A nanobody against a BolA family transcriptional regulator

The target, a BolA family transcriptional regulator: MSKTGEKRQGDPGADPGAELRRRLEAALRPCRLEVLDEGHLHLGHAAAGRGHYRVRIVAEAFRGLPPLERHRRVYAAAGDLLPGRIHALAVEARSPEEA

The starting nanobody: QVQLVESGGGLVQAGGSLRLSCAASGRIVVIETMGWYRQAPGKQRELVAAIKSDGSTEYGDFVKGRFTISRGNAKNTVYLQMNSLSVEDTAVYYCAALAIESDPRDPDNFVLEIYWGQGTQVTVSS

A model of the two together, with the target as the first chain:
């Protein structure tokens, strides 16, 4: 699969959605988390199916934070997945009282 | 919606210096990270340097202190100062920006999206 083709399916690191979920859970400890693959909604031709995800996340860590800071927390947790494996990430970030 | 315009590439002698610049324009909410990647023929695109909104920076291992990324006075502009260039630095250098854009249907939601410039050629002659 690797970028040079040595590893394949079955490698948890080959699925950017699963890895994103793992990183968000570790970093933000959310009450709720959905990671949705939206590649089919962005038919930018060569980009179709390539790293377009939606995150719906509810976490105490967002309490009192304005939306921009919440998105920065999500971006920080994603780490090198952007831009390596994920080209676009839509984020809906709420605190538990807002959910 | 975001356009990145690079400049500053060209031909330079080994040991010389170049300064690349990149400016982002268009409808932008926030640029969270800007930086540079490079790609030589037959190689994968690799990180050269990035600077985040909080000012922190990251460099590719091959940089070894020779390059410096900095932010311009104008918003959404970055520079890459490249010193002590060698033939191994020959590549197309791409500006990249991670933008945070409002969801037009729900202003409490945002999209993080990567934009790329068209690239500027850097050629280092021996």
């Amino acid at each position: 699969m690797s970028k040079t083709g040595e590893k394949r399916q079955g490698d948890p690191g080959a699925d950017p959605g699963a890895e994103l979920r793992r990183r968000l859970e570790a970093a933000l400890r959310p009450c709720r988390l959905e990671v949705l693959d939206e590649g089919h909604l962005h038919l930018g031709h060569a980009a179709a199916g390539r790293g377009h995800y939606r995150v719906r996340i509810v976490a105490e860590a967002f309490r009192g934070l304005p939306p921009l800071e919440r998105h920065r927390r999500v971006y920080a947790a994603a780490g090198d997945l952007l831009p390596g494996r994920i080209h676009a990430l839509a984020v809906e970030a709420r605190s538990p009282e807002e959910a | 919606q975001v356009q990145l315009v690079e400049s500053g590439g060209g031909l330079v002698q080994a040991g010389g210096s170049l300064r690349l610049s990149c400016a982002a324009s268009g409808r932008i909410v926030v640029i969270e990270t800007m930086g540079w990647y490079r790609q030589a023929p037959g190689k994968q695109r690799e990180l050269v340097a990035a600077i985040k909104s909080d000012g922190s920076t990251e460099y590719g291992d091959f940089v070894k202190g020779r390059f410096t990324i900095s932010r311009g006075n104008a918003k959404n502009t970055v520079y890459l100062q490249m010193n002590s260039l060698s033939v191994e630095d020959t590549a197309v250098y791409y500006c990249a920006a991670l933008a945070i854009e409002s969801d037009p249907r729900d202003p409490d939601n945002f999209v993080l999206e990567i934009y790329w410039g068209q690239g500027t050629q850097v050629t280092v002659s021996s």

The site on the target centred on a helix bearing P67, L68, H71, R72 and Y75, a loop from L82 to H87, and a strand from A88 to E92. The binder's CDR3 paired with that strand through backbone hydrogen bonds, while CDR1 and CDR2 met the helix. Numbering is sequential along each chain.

Nothing was measured here; structures and outcomes alike were computed. Each step applied one or more swaps to the template, the best design up to that point.

Predicted binding strength for the E32L variant was lower than for the template. In CDR1, E32 had lain against the target's R72 and Y75 and formed a salt bridge with the arginine. The variant could not be placed reliably, but leucine has no charge to offer, so loss of the ion pair was a plausible cause.

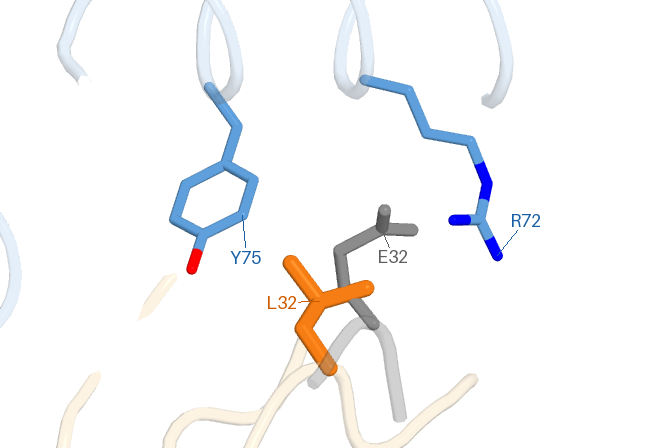
E32L is shown with the old side chain in gray, the new one in orange, and target residues R72 and Y75 in blue. Only one of the repeated predictions is pictured each time, with dashes for its possible hydrogen bonds; the description keeps to bonds found in a majority of the models.

The E113W variant was expected to bind less strongly. E113, in CDR3, had only grazed the target's H87 and A88. Tryptophan may have been too bulky there, although no dependable model of the complex emerged to show this.

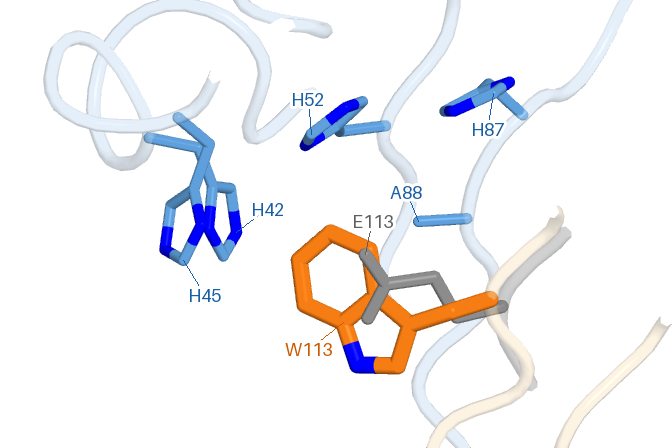
E113W is shown with target residues H42, H45, H52, H87 and A88.

I114E, when placed in the template, shifted predicted binding very favorably. The CDR3 isoleucine had rested on the target's L82 and P83. Glutamate kept the P83 contact and the backbone pairing with target H87, settled against that histidine, and added hydrogen bonds to it and to the backbone of G84. These bonds suggested that the loop was better served by a polar partner than by hydrocarbon. Nearby, binder L98 moved from target Y75 to L82 and P83, and binder I100 took up contact with Y75. This variant became the template.

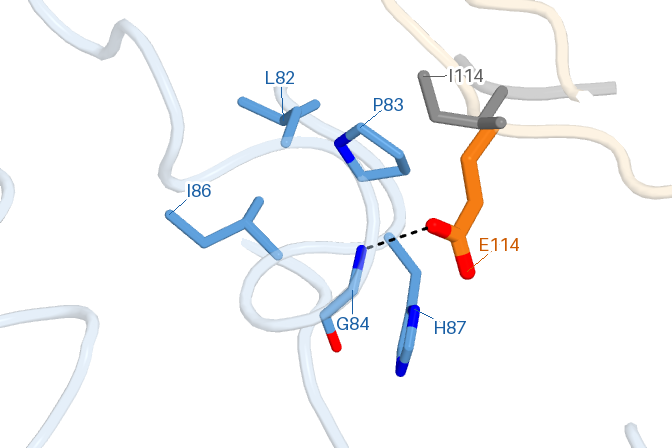
I114E is shown with target residues L82, P83, G84, I86 and H87.

The next step, F110Y, was computed to bring essentially no change from the template. Both CDR3 rings lay against the target's P67, L68 and H71, with the backbone paired to V91. The variant showed a further backbone hydrogen bond to H71, but the new hydroxyl had no evident partner. Phenylalanine was retained.

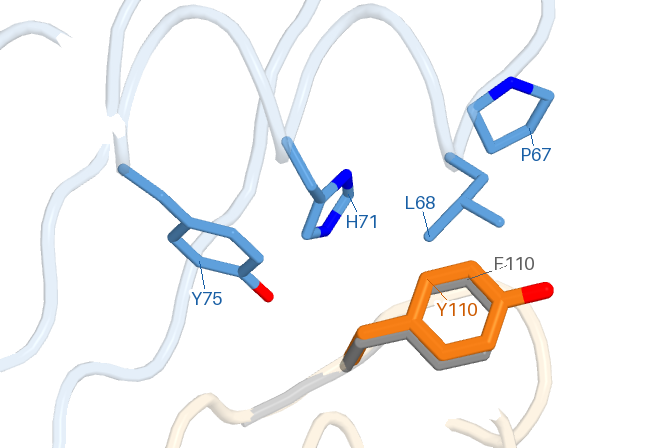
F110Y is shown with target residues P67, L68, H71 and Y75.

Modelled binding for the G35S variant fell below that of the template. Neither residue at this CDR1 position touched the target consistently, but the binder's framework Y37 lost contact with target P83. The added side chain may therefore have acted indirectly, by disturbing its neighbors.

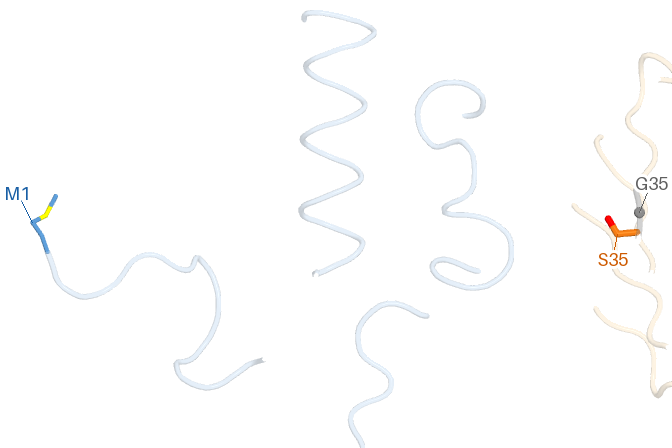
G35S is shown with target residue M1.

The L112F variant was predicted to bind far less strongly. In CDR3, leucine had fitted against the target's Y75 and L82. Phenylalanine preserved the backbone pairing with target L89 but lay against H71, Y75 and V91, and the binder shifted. Binder E32, T33 and L98 gained contact with Y75, while I100 lost it and N109 lost its hydrogen bond to target H71. The ring apparently could not fit without displacing its surroundings.

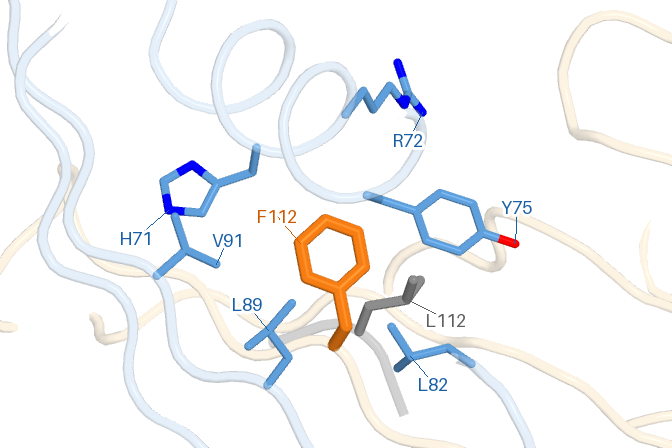
L112F is shown with target residues H71, Y75, L82, L89 and V91.

Placing E113T in the template moved computed binding in a favorable direction. Threonine touched target A88 just as glutamate had, so the local contacts did not explain the gain. Elsewhere, binder D106 no longer sat near target E92, which may have eased repulsion between the acids. E113T was carried forward with I114E.

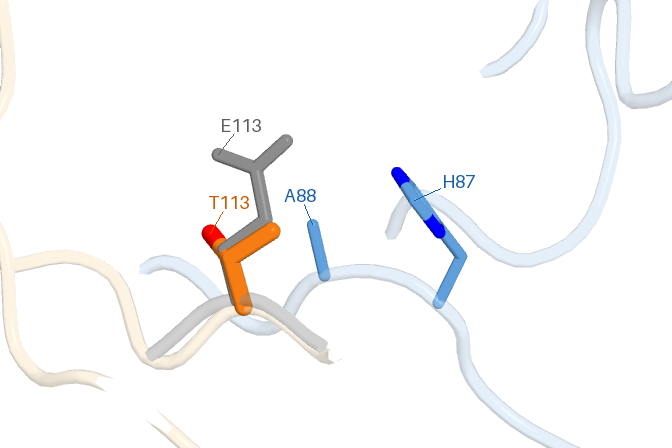
E113T is shown with target residues H87 and A88.

L112W was a large predicted regression from the template. Tryptophan kept the backbone bond to target L89 and the contact with Y75, but exchanged L82 for R72. The binder's R105 lost its salt bridge to target E38, and its I100 and N109 lost their respective links to Y75 and H71. New contacts, including a salt bridge from binder D106 to target R94, evidently did not compensate. Again, an aromatic side chain seemed too large.

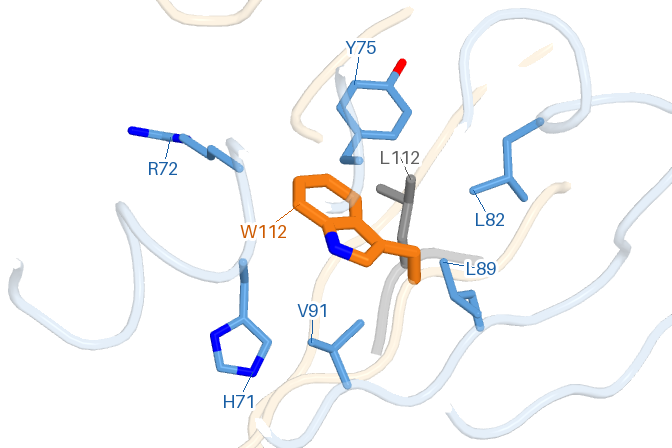
L112W is shown with target residues H71, R72, Y75, L82 and L89.

Predicted binding strength for V30L/S102P was higher than for the template. In CDR1, valine had scarcely reached target R72, whereas the longer leucine lay against it. The arginine also gained a hydrogen bond from binder S53 and contact with I100, although binder D106 returned to the vicinity of target E92. Position 102 made no lasting target contact in either form, but proline may have stiffened CDR3. The contributions could not be separated, and both swaps entered the template.

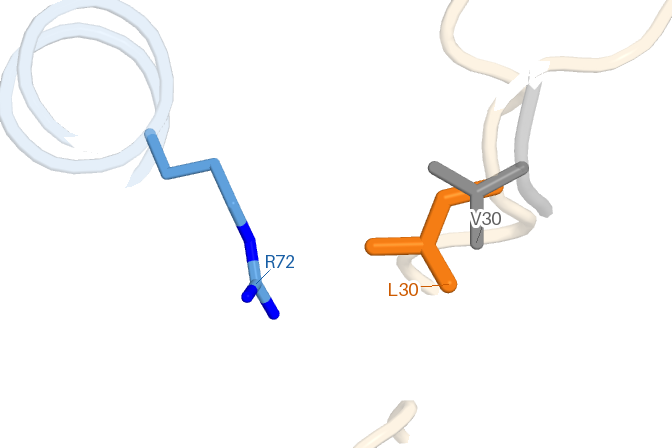
V30L is shown with target residue R72.

The E32Q/F110L variant was expected to bind much more weakly. Glutamine reduced the salt bridge with target R72 to a hydrogen bond. Leucine at 110 still touched target H71 but gave up P67, L68 and the backbone bond to H71. Binder L30 and I100 also parted from R72. Loss of the charge, the ring or both could have been responsible.

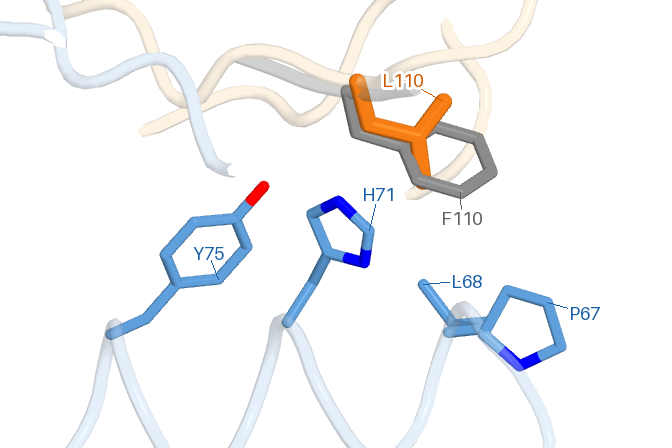
F110L is shown with target residues P67, L68, H71 and Y75.

E58R left modelled binding about where it was. This CDR2 glutamate had brushed the target's M1 and K3, and arginine merely brushed D80. A few contacts with the target helix lapsed, but the position seemed too peripheral for its charge to matter much. The swap was not kept.

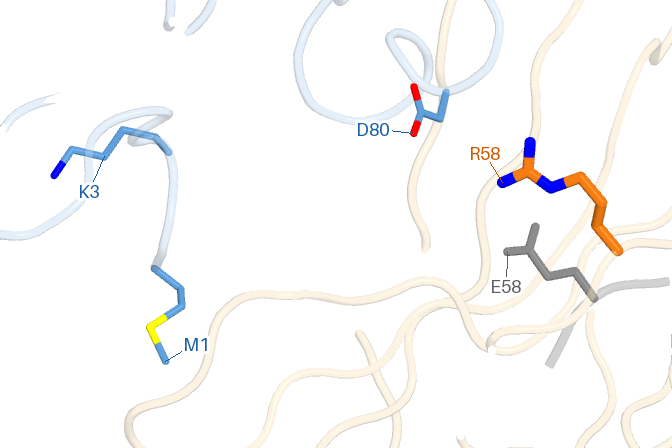
E58R is shown with target residues M1, K3 and D80.

E32R registered as a computed regression from the template. The new arginine rested on target Y75, and the salt bridge to R72 was gone, as were the contacts that binder L30, S53 and I100 had made with R72. Together with the earlier swaps at 32, this pointed to a preference for negative charge opposite the target's arginine.

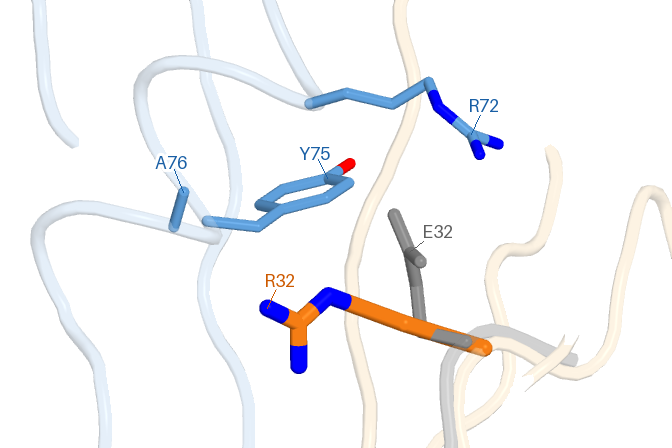
E32R is shown with target residues R72, Y75 and A76.

Binding for the L98Y variant was predicted to be far weaker than for the template. The CDR3 leucine had covered the target's L82 and P83. Tyrosine instead formed a hydrogen bond to the backbone of target I86, and binder Y37, I100 and T113 lost their respective contacts with P83, R72 and H87. The polar bond appeared a poor exchange for close nonpolar packing.

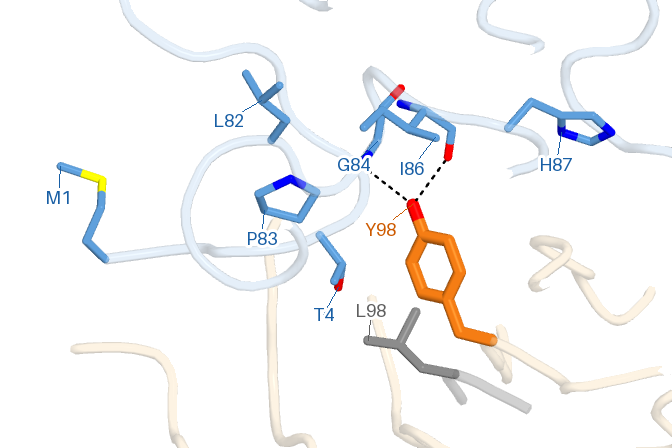
L98Y is shown with target residues L82, P83, I86 and H87.

The L112F/E114K variant was expected to bind far less strongly. In the template, L112 had met the target's Y75 and L82, and E114 had hydrogen-bonded to G84 and H87; the variant's placement was too uncertain for comparison. Lysine cannot accept hydrogen bonds as a carboxylate does, but L112F alone had already been very costly, so the share due to E114K was unknown.

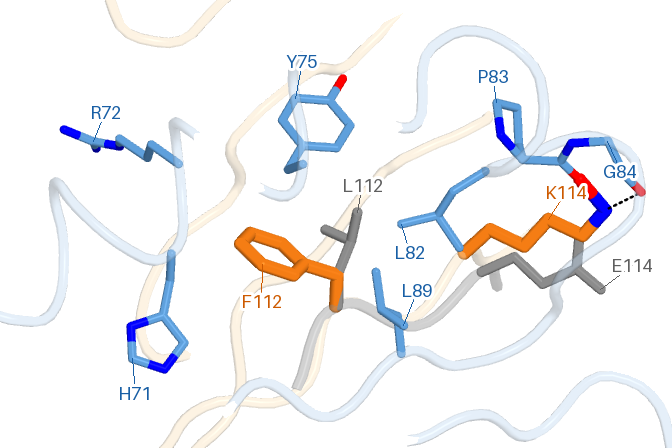
L112F/E114K is shown with target residues Y75, L82, P83, G84 and L89.

I100T/F110L shifted predicted binding sharply for the worse. Binder I100 had spanned the target's L68, R72 and Y75, whereas threonine hardly reached L68. Leucine at 110 held on to L68 and H71 but lost P67 and the backbone bond to H71, and binder N109 also left that histidine. Both swaps thinned CDR3's cover of the helix, a likely cause, though neither was tested alone.

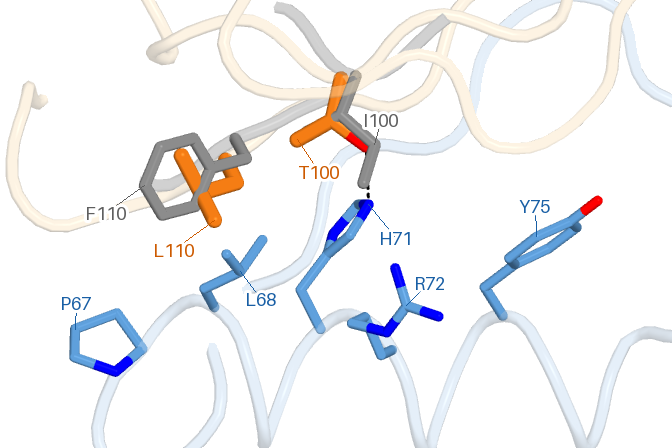
I100T/F110L is shown with target residues P67, L68, H71, R72 and Y75.

Y59F brought no appreciable change in computed binding. Neither ring at this CDR2 position engaged the target steadily, so the hydroxyl was presumably dispensable. Binder D106 drew away from target E92 without evident benefit, and the template stood.

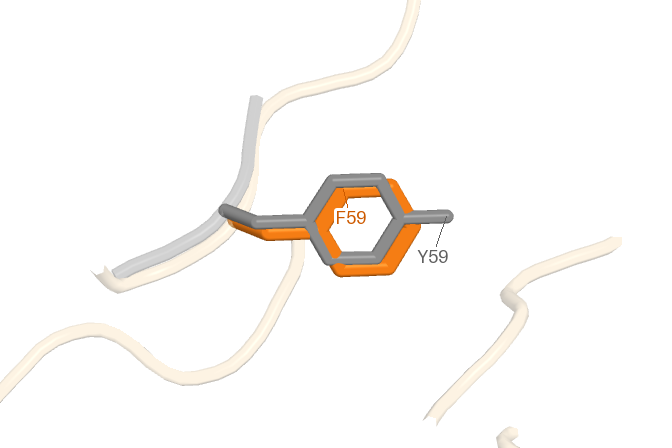
Y59F is shown with no target residue near enough to be drawn.

The best design overall carried V30L/S102P/E113T/I114E. It was predicted to bind far better than the starting nanobody, and its interface was modelled with confidence.

Its sequence was: QVQLVESGGGLVQAGGSLRLSCAASGRIVLIETMGWYRQAPGKQRELVAAIKSDGSTEYGDFVKGRFTISRGNAKNTVYLQMNSLSVEDTAVYYCAALAIEPDPRDPDNFVLTEYWGQGTQVTVSS

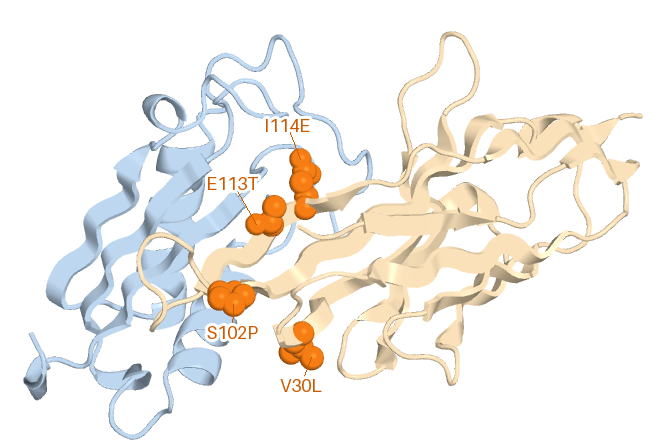
The whole final complex is shown with the target in pale blue, the binder in pale orange, and side chains that differ from the start as orange spheres.

The predictions favored a binder whose CDR3 backbone at 110, 112 and 114 paired with the target's V91, L89 and H87. Against the target loop, they favored glutamate at 114 for hydrogen bonding, the largest gain in the series, with leucine at 98 for packing and a compact threonine at 113. Against the helix, they favored an acid at 32 opposite target R72, and leucine at 112. Paired swaps also suggested an aromatic ring at 110, where phenylalanine and tyrosine served about equally, isoleucine at 100, and leucine at 30 together with proline at 102. Binder positions 58 and 59 tolerated the swaps tried. The changes to avoid, by these predictions, were aromatic bulk at 98, 112 or 113, serine in place of G35, loss or reversal of the charge at 32, and smaller side chains at 100 and 110 together.